# Mutating a minibinder against an Actinomyces DUF192 protein

The starting design is a helical, 90-residue minibinder that sits against loops of a DUF192 domain-containing protein from Actinomyces. Every structure and binding outcome here comes from computation, not from experiment.

Target: MTVTTPIWSTTPVEALPRLAVDGRDTGLPLWTARTRRERNKGLLGTDGIDGALWITRCNWVHCLGMRHTIDVVYLTRRDKVAAVTPLRPGRIGMPNLRAAAVLEMARGEAARLGIRPGSTLSALSTPTTAPACNPDQAADDANAVDSDDRAMNTTV

Starting design: DELKKIIKEFKELYKELKKAKSDEDLLKLARIMLKLIVKLAYKGNIELAKEYMQPMMEVFSKKQMIKFQKLWEEVQDEYEEEEEEEEEEQ

Predicted complex (target, then binder):
């Protein structure tokens, strides 16, 4: 079984917003990692991603424990692309001091979509069927065993 | 323990990094410091590694950042090679 959606997501793919590049609808479903657990998990446990993952409050990512290469897109507070770089499994990314969020996608997708420094990214919102009890809640971070829950990918 | 030694060594090197006057001296110190950061990250101390990486990066000019980025890749390559050699020797 190939896993291509974030393992923590309960939102049906067809209910997700879509990624837009300079206002252009890419057709890619867009997940957003908001809670500490979601941001820390990221794409761990997946074999790829059919879409894009927007990680809020993040300027540094790593691929320790990952099973696939990703494109890492660093975003400023105004959602403008500051840098784009691939990151293979086992590697640690370069922090970007201008970044306030990170977008992750399958290797090669940034180039295919014309995402480059200066592009503005956005979510084309659709009505979402949001779970009543899960998103934006940090309550389940307490079950993490590591002592470094501050290591969750927030901006410095 | 080993973690405490890494932390102490990093702090001492950071003081010297802030005093460095040339690109050569800066990159020499940075290489040693980045090796410590890699060890922290791979031992699961991600937050601490981030805490040390950011002030270190703030010392570099925009022009020096290109060299710093290349150095970061080299240090990670070296770490991977060292881990492979240790596994073979054990």
């Amino acid at each position: 079984m190939t896993v291509t959606t974030p393992i923590w997501s309960t939102t049906p793919v067809e209910a997700l917003p879509r990624l837009a590049v300079d206002g252009r609808d890419t057709g890619l479903p867009l997940w957003t990692a908001r809670t500490r657990r979601e941001r820390n998990k990221g794409l761990l446990g997946t074999d790829g991603i059919d879409g894009a993952l927007w990680i809020t409050r993040c300027n540094w990512v790593h691929c320790l424990g990952m099973r696939h290469t990703i494109d890492v897109v660093y975003l400023t507070r105004r959602d403008k692309v500051a840098a784009v770089t691939p990151l293979r499994p086992g590697r640690i990314g370069m922090p970007n001091l201008r970044a306030a969020a990170v977008l992750e996608m399958a290797r090669g997708e940034a180039a295919r979509l014309g995402i480059r420094p200066g592009s503005t990214l956005s979510a084309l919102s659709t009505p979402t069927t949001a779970p009543a009890c899960n998103p934006d809640q940090a309550a389940d971070d307490a079950n993490a065993v590591d002592s470094d829950d501050r290591a969750m990918n927030t901006t410095v | 323990d080993e973690l405490k030694k890494i932390i102490k060594e990093f702090k001492e090197l950071y003081k010297e990094l802030k005093k460095a006057k040339s690109d050569e001296d800066l990159l020499k110190l940075a290489r040693i410091m980045l090796k410590l950061i890699v060890k922290l990250a791979y031992k699961g101390n991600i937050e601490l590694a981030k805490e040390y990486m950011q002030p270190m990066m703030e010392v570099f000019s925009k022009k020096q950042m290109i060299k710093f980025q290349k150095l970061w890749e080299e240090v990670q390559d070296e770490y991977e090679e060292e881990e492979e050699e240790e596994e073979e020797e054990q």

On binder helix 2, Y42 rests against target L64 and I92. Helix 3 covers target W60, H62, P95 and L97. Helix 4 surrounds target M94, hydrogen-bonds to the neighboring backbone through W72 and Q76, and offers E73, D77 and E80 as salt-bridge partners for target R91.

Each design is built from and compared with the reference, the best design so far.

## Q54->Y + W72->L + Q76->Y

Binder Q54 touches target L97, while W72 and Q76 both hydrogen-bond to the backbone of target I92. The variant's predicted affinity for the target decreases sharply.

No reliable bound arrangement emerges. Lost backbone bonds are a plausible cause, but the three mutations cannot be separated. The starting design remains the reference.

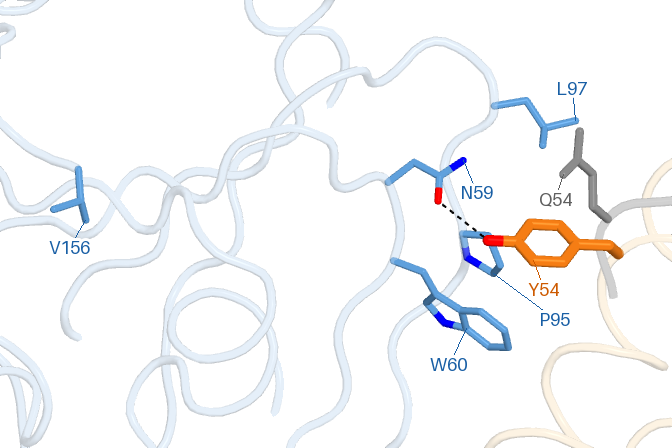
Q54->Y near target W60, P95 and L97, with the old side chain gray, the new one orange and target residues blue. In every panel, a dashed line is a polar contact in that particular model; the text counts only contacts that most of the models share.

## I46->K + K50->R + W72->H

Binder I46 touches target H62, K50 lies against target W60 and V156, and W72 bonds to the backbone of target I92 and G93. The combination is a predicted loss for binding.

K46 and R50 keep their respective contacts with target H62 and W60. H72 still touches target M94 but gives up I92 and the backbone bonds, suggesting that a smaller, more polar ring suits this greasy patch less well.

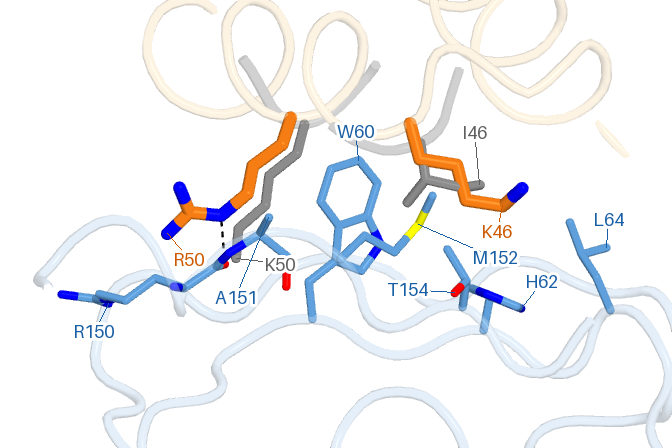
K50->R and I46->K beside target W60, H62, R150 and M152.

## F68->Y + E80->Q

Binder F68 contacts target M94, and E80 forms salt bridges with target R88 and R91. Modelled binding after these mutations is about the same, so neither is kept.

Y68 stays on target M94, while Q80 hydrogen-bonds to target R91 and the G90 backbone. These neutral bonds may compensate for the lost charge pairing.

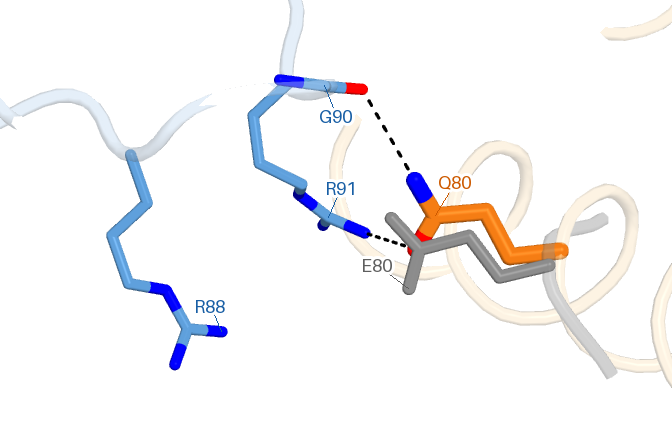
E80->Q with target R88, G90 and R91.

## Y42->V + F68->L + D77->Y

Binder Y42 contacts target L64, I92 and the G90 backbone, F68 meets target M94, and D77 pairs with target R91. This variant's computed affinity decreases.

L68 still reaches target M94, but V42 only grazes target L64, and Y77 hardly meets R91. Salt bridges from E73 to target R91 and from E80 to target R88 also disappear. Thinner packing and weaker charge pairing probably both contribute.

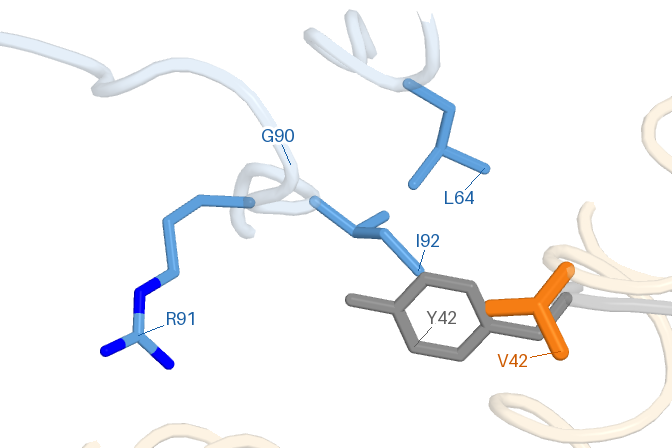
Y42->V near target L64, G90 and I92.

## N45->L + E73->N + Q76->L

Binder N45, in a loop, has no lasting target contact. E73 pairs with target R91, and Q76 lies against R91 and I92, bonding to the latter's backbone. The set is a large predicted loss for binding.

L45 remains uninvolved, N73 hydrogen-bonds to target R91 without a salt bridge, and L76 loses target I92. A leucine side chain cannot replace glutamine's hydrogen bond, which may explain part of the drop.

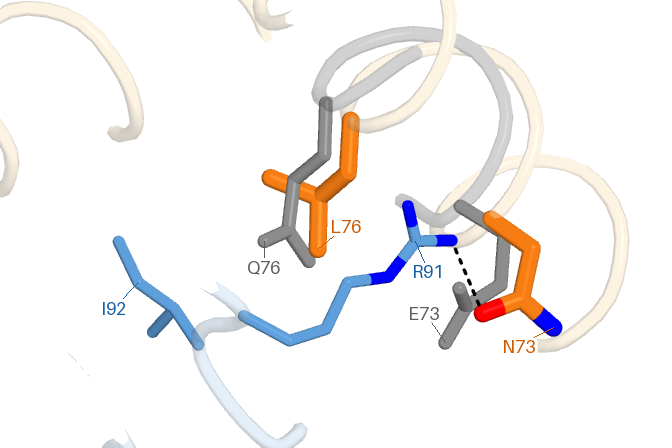
Q76->L and E73->N beside target R91 and I92.

## A49->S + M57->Q + F68->Y

Binder A49 brushes target W60, M57 covers target M94 and P95, and F68 also meets M94. Binding after these mutations is predicted to be weaker.

Q57 gains a bond to the backbone of target P95 but leaves M94. Since F68->Y appeared in a neutral design, the likelier cost is placing polar S49 and Q57 beside hydrophobic target residues.

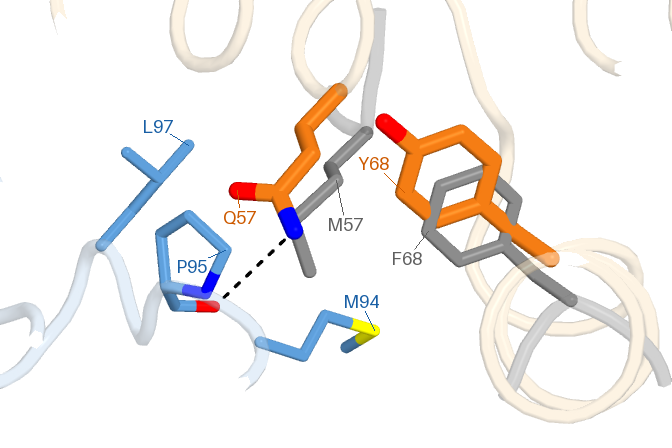
M57->Q and F68->Y around target M94, P95 and L97.

## A41->V + K50->R + E51->N

Binder A41 scarcely reaches target L64 and I92, K50 touches target W60 and V156, and E51 has no consistent partner. The variant's predicted affinity increases, and it becomes the reference.

V41 now nestles against target L64 and I92. R50 keeps target W60 and bonds to the M152 backbone, despite approaching the like-charged target R36. Binder I46 shifts from target H62 to M152. Fuller hydrophobic packing and the new bond may both help, although K50->R also appeared in a losing design.

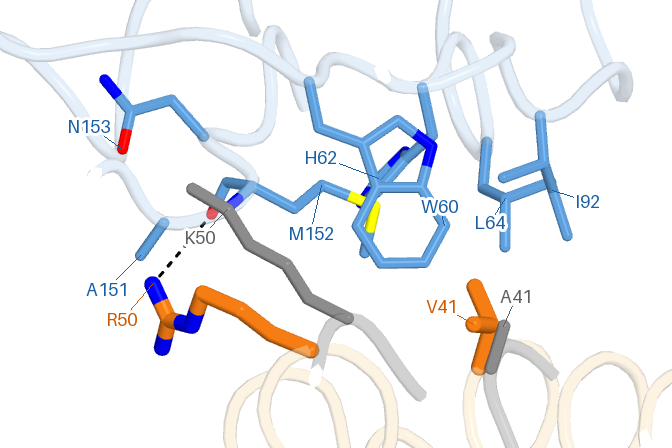
K50->R and A41->V with target W60, L64, I92 and M152.

## M53->W + Q76->Y + D77->W

Binder M53 rests on target W60 and P95, Q76 bonds to the target I92 backbone, and D77 pairs with target R91. Together the mutations are a large computed loss for binding.

The model cannot place this binder with confidence. Three bulky aromatics may crowd the interface while removing polar interactions.

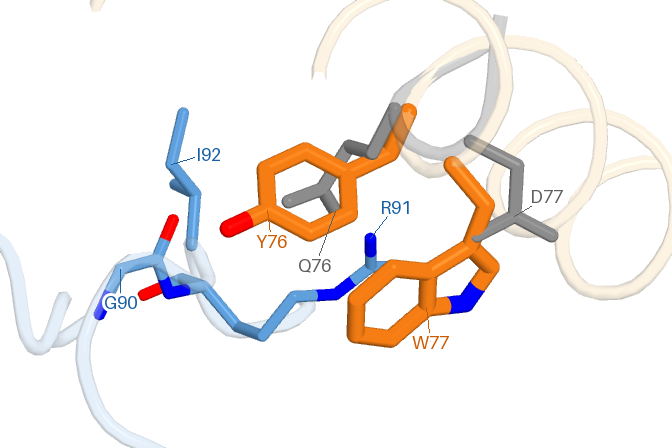
Q76->Y and D77->W near target G90, R91 and I92, with the variant overlaid on the reference's pose.

## Q54->D + Q76->W

In the reference, binder Q54 only skims target N59, L97 and R150, whereas Q76 fits against target R91 and I92. Expected binding after this pair is much weaker.

There is no dependable complex to inspect. Replacing Q76 again accompanies a steep drop, pointing to its amide as important, though D54 could share the blame.

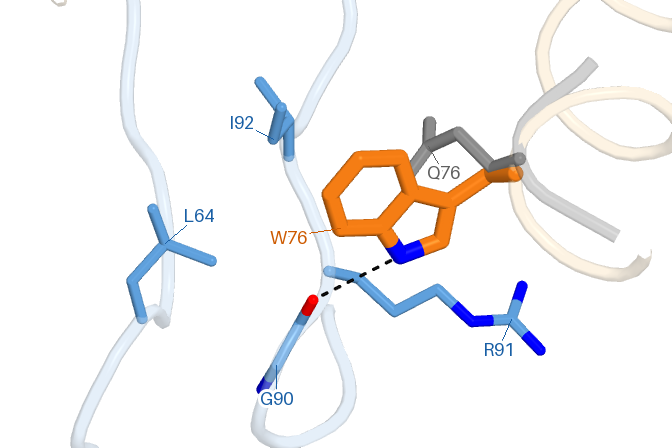
Q76->W beside target G90, R91 and I92.

## V41->D + Y42->F + Q76->R

Binder V41 and Y42 share target L64 and I92, and both Y42 and Q76 bond to the target backbone. The variant's modelled affinity falls steeply.

Its placement is uncertain. Besides losing Q76, it puts a charged aspartate at a hydrophobic contact, where shedding water would probably be costly.

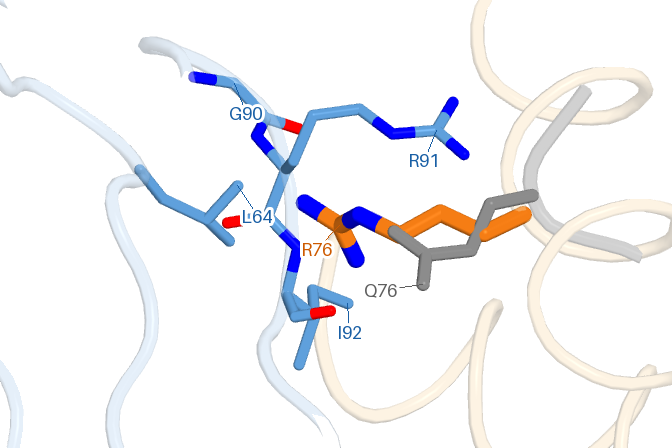
Q76->R near target G90, R91 and I92, with the variant superimposed on the reference's pose.

## I46->K + Q76->S + E80->L

Binder I46 contacts target M152 and T154, Q76 holds target I92, and E80 pairs with target R91. This combination is a heavy predicted loss for binding.

No trustworthy binding mode results. Serine may be too short to make glutamine's backbone bond, and leucine cannot form a salt bridge.

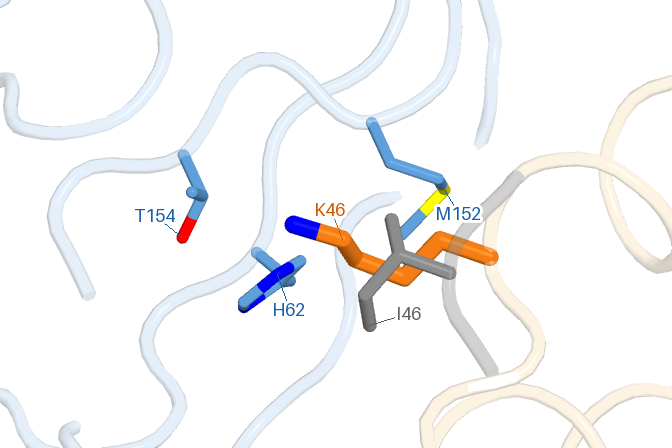
I46->K with target H62, M152 and T154.

## Y42->M + W72->E

Binder Y42 covers target L64 and I92, W72 covers target I92 and M94, and both bond to the backbone there. Computed binding after these mutations is far weaker.

The new contacts cannot be read reliably. Removing both rings and adding a charge likely leaves this nonpolar surface poorly matched.

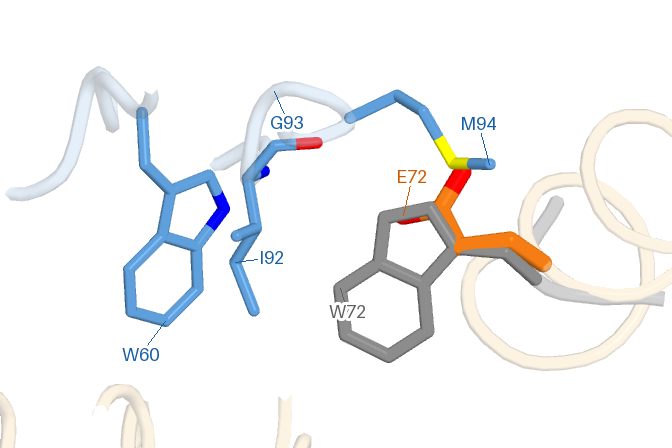
W72->E near target W60, I92, G93 and M94.

## V41->I + Q69->G

Binder V41 touches target L64 and I92, and Q69 leans on target M94. The variant's predicted affinity is roughly maintained, and the reference stays unchanged.

I41 keeps target I92 and trades L64 for W60, while G69 all but loses target M94. Both changes may be minor, or they may cancel.

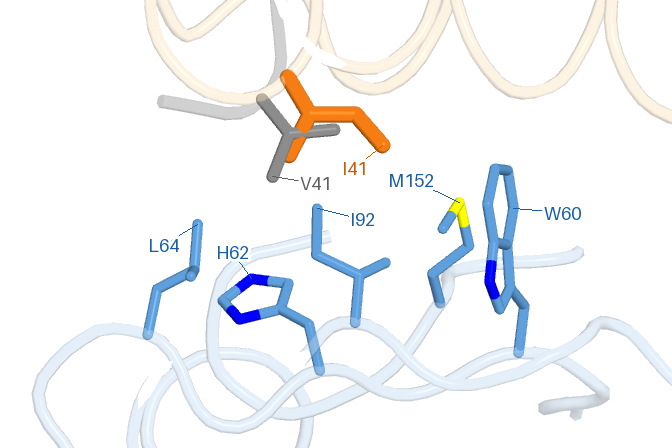
V41->I among target W60, L64 and I92.

## L48->I + Q54->M

Binder L48 makes no persistent target contact, and Q54 sits at the fringe of target N59, L97 and R150. The pair is a predicted gain for binding, and both mutations enter the reference.

M54 settles against target W60 and P95, and binder R50 gains a hydrogen bond to target N59. Because I48 stays off the interface, methionine's flexible, nonpolar chain is the likelier contributor, though an indirect effect of I48 remains possible.

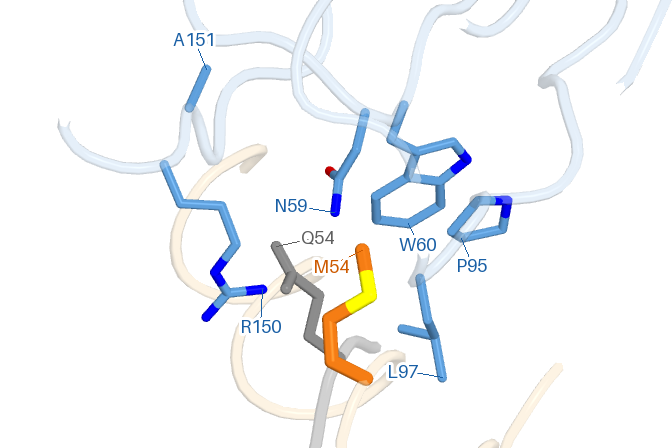
Q54->M beside target N59, W60 and P95.

## Y42->H + I46->K + W72->F

Binder Y42 and W72 both contact target I92 and bond to the nearby backbone, while I46 now only brushes target H62 and T154. Predicted binding after these mutations is stronger, making this design the reference.

H42 keeps target L64, K46 hydrogen-bonds to target H62, and binder V38 gains contact with target I92. F72 covers target I92 and M94 without backbone bonds, suggesting that a hydrophobic ring matters more here than those bonds. No mutation earns sole credit, and I46->K also featured in two losing designs.

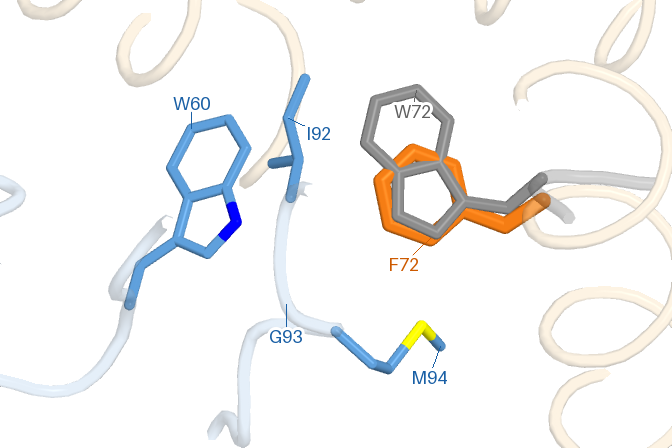
W72->F with target W60, I92, G93 and M94.

## The resulting design

The best design carries A41->V + Y42->H + I46->K + L48->I + K50->R + E51->N + Q54->M + W72->F. Its interface is modelled with confidence, and its predicted binding is far stronger than the starting design's.

Final sequence: DELKKIIKEFKELYKELKKAKSDEDLLKLARIMLKLIVKLVHKGNKEIARNYMMPMMEVFSKKQMIKFQKLFEEVQDEYEEEEEEEEEEQ

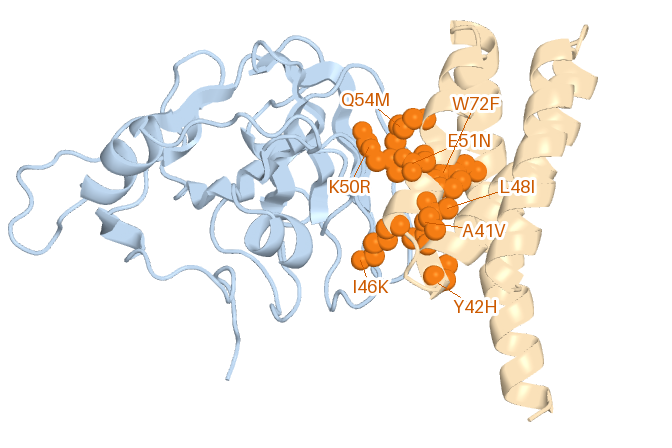
The whole final complex, with the target pale blue, the binder pale orange and side chains that differ from the start as orange spheres.

## What this target wants from a binder

The predictions favor hydrophobic cover over target W60, I92, M94 and P95. The binder supplies it with valine or isoleucine at 41, methionines at 53, 54 and 57, and aromatic rings at 68 and 72. Position 72 fares best with phenylalanine or tryptophan, and 42 with histidine or tyrosine.

Around that patch, they favor specific polar partners. Binder Q76 bonds to the target I92 backbone, and every design replacing it fares far worse, although none changes it alone. Acids at 73, 77 and 80 suit the target's R88 and R91 region, with glutamine apparently tolerated at 80. In the best design, K46 and R50 reach target H62 and N59.

The predictions argue against replacing Q76, stripping away the acids facing target R91, or putting polar or charged side chains at binder positions 41, 57 and 72. Since all mutations come in groups, each of these preferences is an inference.